User: How does this starting minibinder sit on its target, cob(I)yrinic acid a,c-diamide adenosyltransferase from Bacillaceae?

Target: MRLYTRTGDEGMTRVKGGKKAKDSVRVEAYGSCDELNCFVGRAVSLLTQTEHLDIRDDLTAIQHEIFDCASDLSNIRESAVFKVKKDRIDKLETLIDTYQKEVRQMNGSVTFPAPAQELVLCASIAKRIERKITTLHKEEQINEIVLAYMNRLSDLLNISAKVVSVRGNAG

Starting design: GSGSSGLTPAERAALRVVFEERLASFTARLRELQQEYEDAVADGDNPDAAEDALFDLEMQIKLLENFILDYEAQ

In silico complex, binder last:
């Protein structure tokens, strides 16, 4: 299915509550969340081994949260009710702590398989999105929880790559 | 075949079924939301909730289409 409008031909795009230039910081910020979601999806598709299925499930749930971040960033309505709450950050922190404990308990050689490489890339993209949201926040209202979520998400993605790498050796 | 994923043929087939079911569900919801938007406009009501839901659904569809294209390009 494909949707387009002639508004797009004039360098404007629709957001929740109005229109913005396609190159505006807001459009760039939530569009980058969509990009991140695609790259996380690539990492998910590469996590095919039985011992990685829990990480795959966690990342799939995180894709829904990235979508909600993009949705909140796209909303300029004065009456906006934002989707992303602090509990989403608490959930990330719980996952990070769990994965970090596992990595600390593993000894020996590690590999750097394709899904781990993709997750490290995803972490870098999350950091770039955080910078875009910081720029947006200087001039426009946002759900500030989304900024904190992206910061924490980059940590989660990095530690997930390490878990994938060390579990390959723990076999 | 070749592709951008490391999935087995059985895993790819299962994911394709899930993606196709989601796309059908989103298409049905799109029609419902389009009707809600049209009803609100026709009744002189505020269509913002329907418009925002359409925005989110269009974004979900674009993401899902990208996943499908990636799997098909293997």
């Amino acid at each position: 299915m494909r949707l387009y409008t002639r508004t797009g031909d004039e360098g404007m795009t629709r957001v929740k509550g109005g229109k913005k230039a396609k190159d505006s910081v807001r459009v760039e910020a939530y569009g980058s969340c969509d990009e991140l979601n695609c790259f996380v999806g690539r990492a998910v598709s590469l996590l095919t081994q039985t011992e990685h299925l829990d990480i795959r499930d966690d990342l799939t749930a995180i894709q829904h949260e990235i979508f909600d971040c993009a949705s909140d960033l796209s909303n300029i309505r004065e009456s906006a009710v934002f989707k992303v709450k602090k509990d989403r950050i608490d959930k990330l922190e719980t996952l990070i702590d769990t994965y970090q404990k596992e990595v600390r308990q593993m000894n020996g050689s590690v590999t750097f398989p394709a899904p781990a490489q993709e997750l490290v890339l995803c972490a870098s993209i999350a950091k770039r999105i955080e910078r875009k949201i910081t720029t947006l926040h200087k001039e426009e209202q946002i759900n500030e929880i989304v900024l904190a979520y992206m910061n924490r998400l980059s940590d989660l993605l990095n530690i997930s790559a390490k878990v994938v790498s060390v579990r390959g050796n723990a076999g | 075949g070749s592709g951008s994923s490391g999935l087995t043929p059985a895993e790819r087939a299962a994911l394709r079924v899930v993606f196709e079911e989601r796309l059908a569900s989103f298409t049905a919801r799109l029609r419902e939301l389009q009707q809600e938007y049209e009803d609100a406009v026709a009744d002189g009501d505020n269509p913002d909730a329907a418009e925002d839901a359409l925005f989110d659904l269009e974004m979900q569809i674009k993401l899902l289409e990208n996943f499908i294209l990636d799997y098909e390009a293997q």

Model: The structures here are modeled, so every effect on binding is a prediction rather than a measurement. The binder leans mainly on its second helix. Its Phe55 rests against target Arg14, Val15, Lys16, Tyr30 and Ser74, and its Met59 against target Asp34, Phe67, Ala70 and Ser71. Nearby, binder Asp48, Glu51 and Asp52 form salt bridges with target Arg77, and binder Asp56 with target Lys16 and Lys83.

User: The first trial changes binder leucine 7 to methionine, glutamate 11 to aspartate and glutamine 60 to asparagine. What happens?

Model: The combination is predicted to be harmful. Binder Leu7 originally touches target Thr48, binder Gln60 touches target Phe67, and binder Glu11 has no steady partner. The variant cannot be placed reliably, and no single substitution can be blamed.

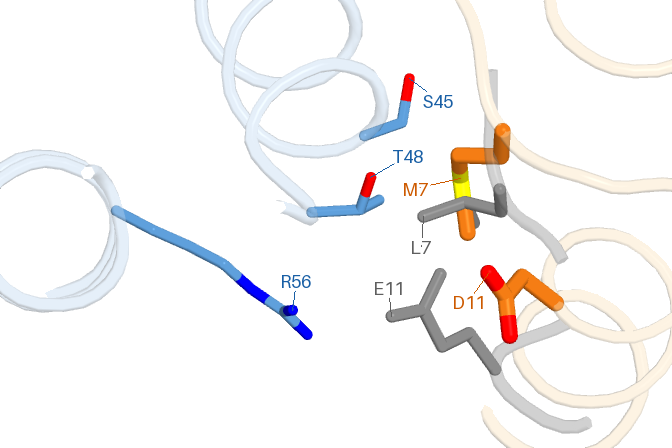
Leucine 7 to methionine and glutamate 11 to aspartate, with old side chains gray, new ones orange, and target Ser45, Thr48 and Arg56 blue. These views use one predicted model apiece and draw its polar contacts as dashes; only those that persist from model to model count as bonds in the text.

User: What about leucine 7 to tyrosine alone?

Model: Predicted affinity is lower. A bulky aromatic ring replaces the loop leucine lying against target Thr48, and the binding pose becomes uncertain.

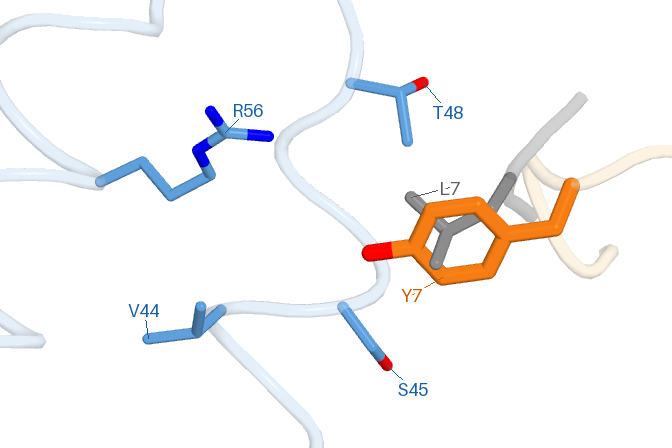
Leucine 7 to tyrosine, near target Val44, Ser45, Thr48 and Arg56.

User: And leucine 7 to arginine?

Model: This is expected to be a weaker binder, again without a dependable pose. Leucine's compact, nonpolar shape may suit target Thr48 better than a long, charged chain. The starting sequence remains the working design.

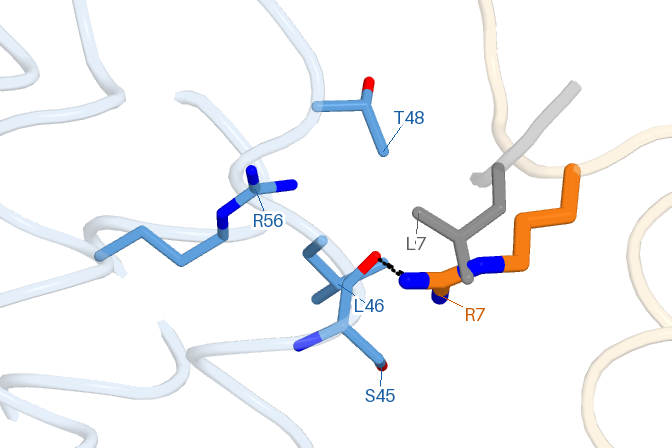
Leucine 7 to arginine, near target Ser45, Leu46, Thr48 and Arg56.

User: How about leucine 15 to methionine, methionine 59 to leucine and phenylalanine 67 to tryptophan?

Model: Together they are predicted to diminish binding. Beforehand, binder Leu15 grazes target Arg56, binder Met59 sits between target Asp34 and Phe67, and the binder's own Phe67 covers target Gly41. With no trustworthy placement afterward, the cause is unresolved.

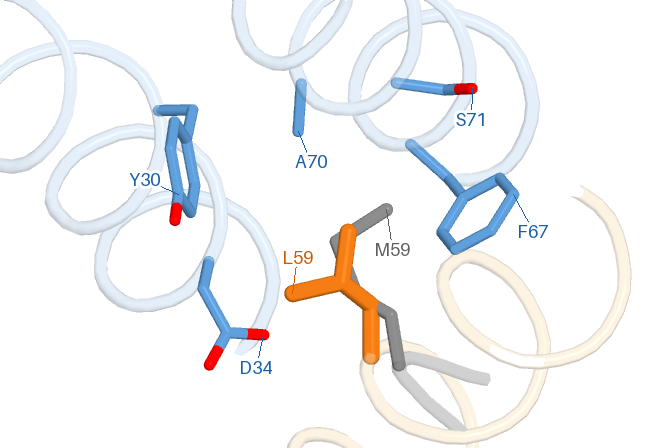
Methionine 59 to leucine, among target Tyr30, Asp34, Phe67, Ala70 and Ser71.

User: What does methionine 59 to arginine do?

Model: It is predicted to boost binding greatly, and it enters the working design. Where methionine only rests against target Asp34, arginine forms a salt bridge. It also hydrogen bonds to the backbone of target Phe67 while still touching that residue and Ala70. Pairing the acid plausibly helps, though the pose shifts too: binder Gln74 gains a hydrogen bond to target Ser45, while binder Asp52 and Leu63 lose packing against target Arg77 and Asp34, respectively.

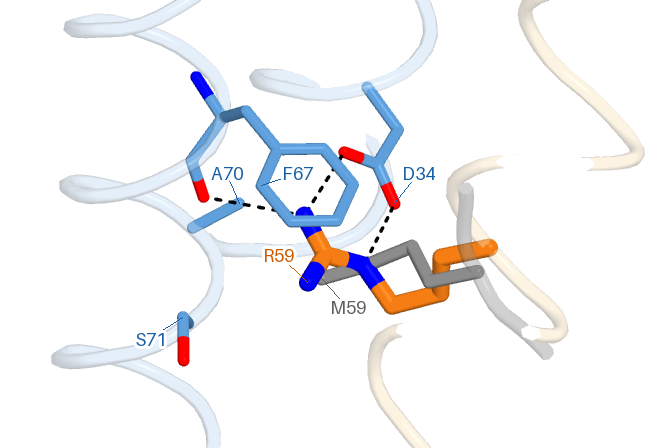
Methionine 59 to arginine, among target Asp34, Phe67, Ala70 and Ser71.

User: What comes of glutamine 74 to phenylalanine?

Model: The variant is inferior by the score. The binder's terminal glutamine hydrogen bonds to target Ser45, including its backbone, which a phenyl ring cannot do. The ring lies against target Arg42 instead, and in the shifted pose binder Asn66 leaves target Cys38 and binder Tyr71 leaves Ser45. These losses may explain the decline.

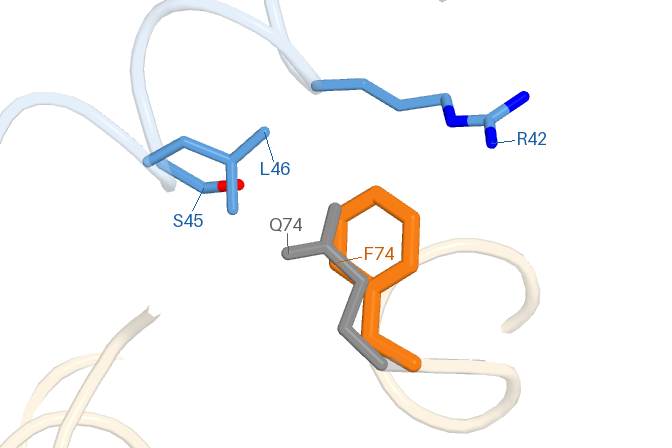
Glutamine 74 to phenylalanine near target Arg42, Ser45 and Leu46, with the old binder overlaid on the new pose.

User: And glycine 1 to methionine?

Model: It is predicted to be harmless, but is not kept. Glycine only brushes target Asn169, and methionine finds no lasting contact.

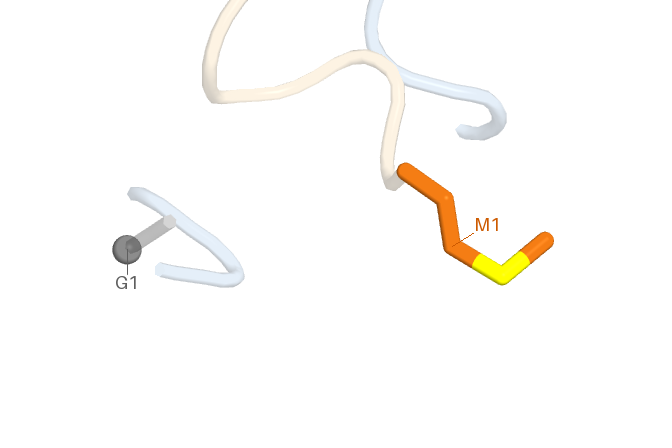
Glycine 1 to methionine, with the old binder overlaid on the new pose and no target residue nearby.

User: Suppose we change glutamate 58 to glutamine, asparagine 66 to histidine and aspartate 70 to glutamine?

Model: Predicted affinity is about the same, so the working design stands. Binder positions 58 and 66 still touch target Met1 and Cys38, respectively. Binder Gln70 stays against target Arg42, reaches Gly41, and hydrogen bonds to the backbones of Cys38 and Arg42. Binder Glu51 and Phe55 gain contact with target Arg14, but binder Gln74 loses a hydrogen bond to target Ser45. Gains and losses may cancel.

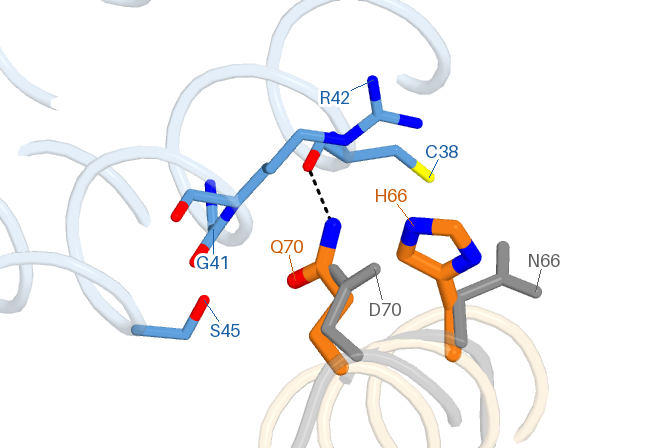
Aspartate 70 to glutamine and asparagine 66 to histidine, near target Cys38, Gly41, Arg42 and Ser45.

User: What about leucine 30 to methionine, aspartate 48 to glutamine and aspartate 56 to glutamate?

Model: This set is predicted to be harmful. Binder position 30 loses target Met1, and Gln48 touches target Arg77 without the former salt bridge. Binder Glu56 holds target Lys16 and Ser71 but loses Lys83 and Phe67. The losses apparently outweigh a new hydrogen bond from binder Arg59 to target Ser71, though their shares are unknown.

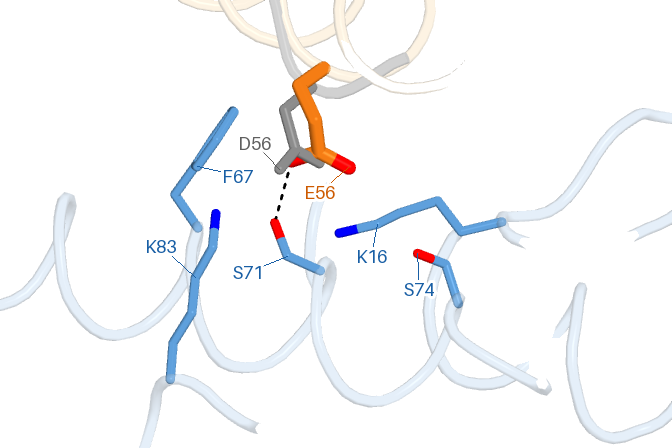
Aspartate 56 to glutamate, near target Lys16, Phe67, Ser71, Ser74 and Lys83.

User: How does asparagine 66 to histidine fare alone?

Model: It is predicted to be neutral and is left out. Either side chain rests against target Cys38.

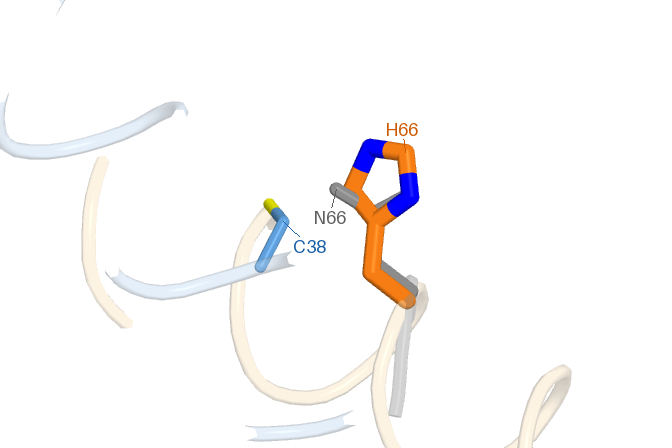
Asparagine 66 to histidine, beside target Cys38.

User: What follows from serine 4 to asparagine, aspartate 56 to phenylalanine and arginine 59 to methionine?

Model: Predicted affinity is far lower, and no reliable pose emerges. Binder Ser4 only skims target Gln49, but the other substitutions remove the charges that pair binder Asp56 with target Lys16 and Lys83, and binder Arg59 with target Asp34. The trial cannot separate their effects.

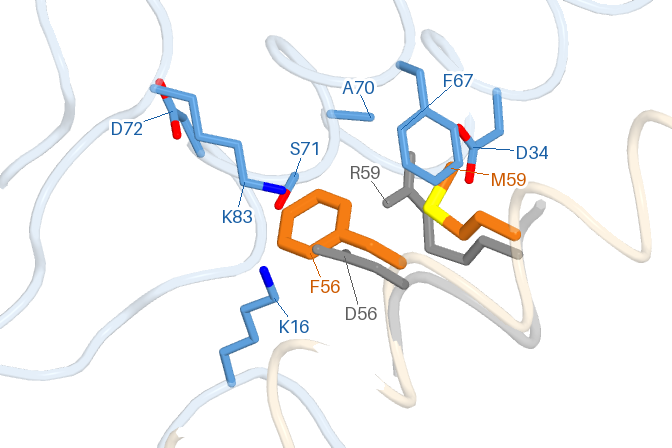
Aspartate 56 to phenylalanine and arginine 59 to methionine, overlaid on the earlier pose near target Lys16, Asp34, Phe67, Ser71 and Lys83.

User: And glutamate 65 to isoleucine?

Model: Predicted binding is essentially unchanged, as is the working design. Although on the second helix, neither side chain steadily engages the target.

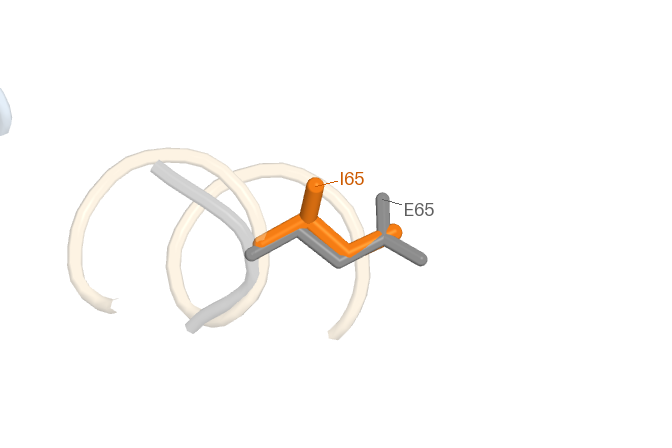
Glutamate 65 to isoleucine, with no target residue close enough to show.

User: What about glycine 1 to histidine, serine 5 to glutamine and arginine 59 to tryptophan?

Model: This is expected to be a much weaker binder, with no convincing placement. Binder Gly1 and Ser5 have little or no target contact to lose, whereas Arg59 pairs with target Asp34. Tryptophan lacks that charge and may crowd the site, making it the likeliest cause, though it is not tested alone.

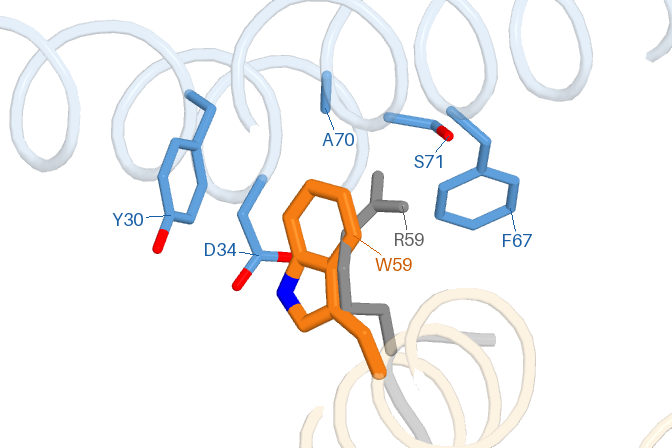
Arginine 59 to tryptophan, among target Tyr30, Asp34, Phe67, Ala70 and Ser71.

User: What does serine 5 to alanine do?

Model: It is predicted to be harmless, and is not adopted. Neither loop residue holds on to the target, and a new contact between binder Phe67 and target Ser45 brings no evident benefit.

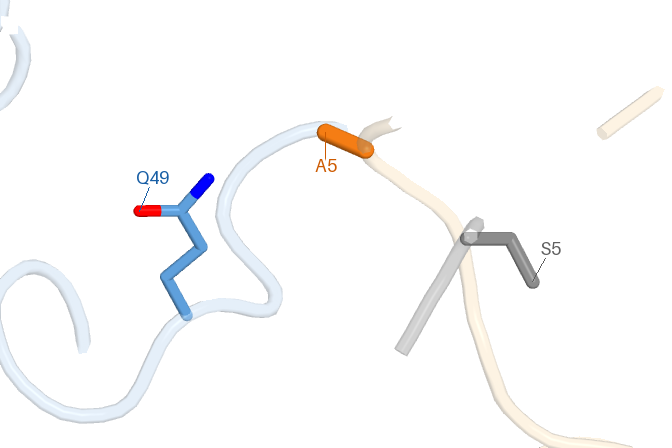
Serine 5 to alanine, near target Gln49.

User: And phenylalanine 55 to aspartate?

Model: It is predicted to diminish binding sharply. In the working design, the ring nestles among target Val15, Lys16, Tyr30 and Ser74. Aspartate leaves the pose uncertain, probably because it is too small to fill that space and its charge is costly to bury.

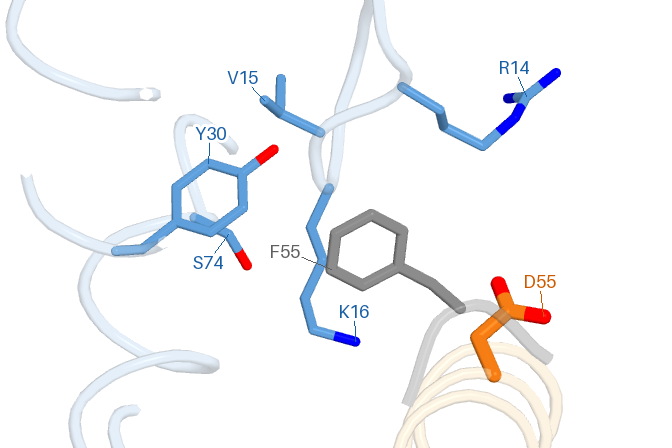
Phenylalanine 55 to aspartate, among target Arg14, Val15, Lys16, Tyr30 and Ser74.

User: What happens with aspartate 48 to methionine, arginine 59 to methionine and glutamine 60 to isoleucine?

Model: This variant is superior by the score and becomes the working design. Binder Met48 touches target Arg77 without a salt bridge. Binder Met59 gives up the pairing with target Asp34 and the backbone hydrogen bond, resting on target Phe67, Ala70 and Ser71. Binder Ile60 offers that same Phe67 a more hydrophobic neighbor.

The pose shifts, bringing first-helix Leu15 and Val18 against target Thr48, and Val18 against target Arg56. Meanwhile binder Asp56 and Leu63 leave target Phe67, and binder Phe67 leaves target Gly41. The new packing may outweigh the lost charge pairs, but no substitution earns the credit alone.

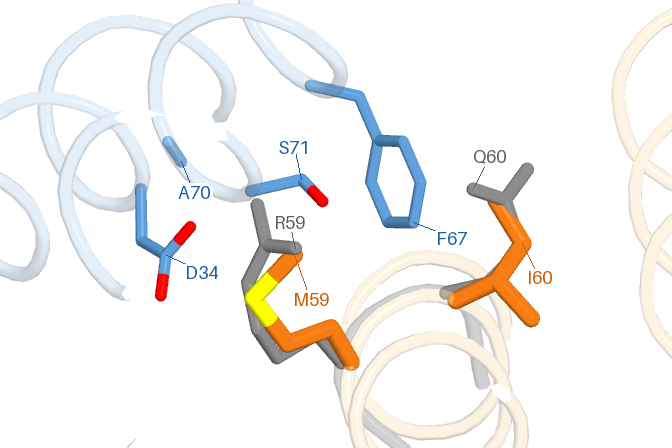
Arginine 59 to methionine and glutamine 60 to isoleucine, near target Asp34, Phe67, Ala70 and Ser71.

User: Which design is best overall?

Model: The best by prediction is that working design: GSGSSGLTPAERAALRVVFEERLASFTARLRELQQEYEDAVADGDNPMAAEDALFDLEMIIKLLENFILDYEAQ

It is expected to be a far stronger binder than the start, and its modeled interface is confident. With methionine restored at 59, it differs only by aspartate 48 to methionine and glutamine 60 to isoleucine.

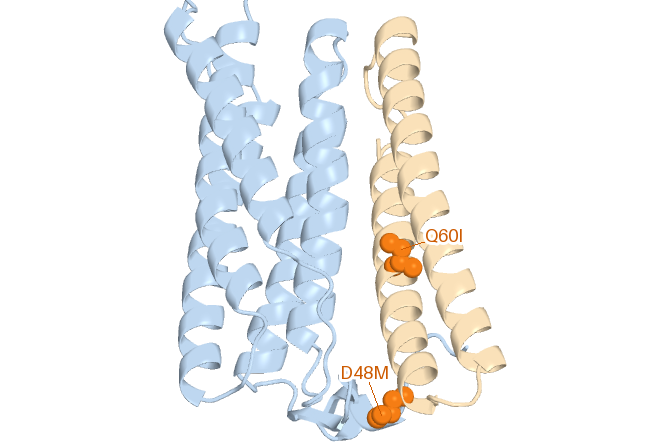
The final complex, with the target pale blue, the binder pale orange, and side chains that differ from the start as orange spheres.

User: What does this target want from a binder?

Model: The predictions favor a hydrophobic center on the second helix: aromatic Phe55 against target Val15 and Tyr30, with Met59 and Ile60 against target Phe67. Position 59 appears to suit long, flexible side chains. Arginine beats methionine in the starting background, yet methionine serves in the best design, and arginine is untested alongside Met48 and Ile60.

Around that center, they favor acids facing the target's basic residues: binder Glu51 and Asp52 at Arg77, Asp56 at Lys16 and Lys83, and Glu58 at Arg14. Binder position 48 need not be acidic. In the final model, the first helix also contributes, with Leu15 and Val18 on target Thr48, Phe26 on target Gln63 and His64, and salt bridges from Glu21 to target Arg56 and Arg29 to target Asp68.

The predictions argue against aspartate at binder position 55, tyrosine or arginine at 7, and phenylalanine at 74. More tentatively, since these come from combined substitutions, they disfavor replacing Asp56 or putting leucine or tryptophan at 59. The single substitutions at 1, 5, 65 and 66 make little predicted difference.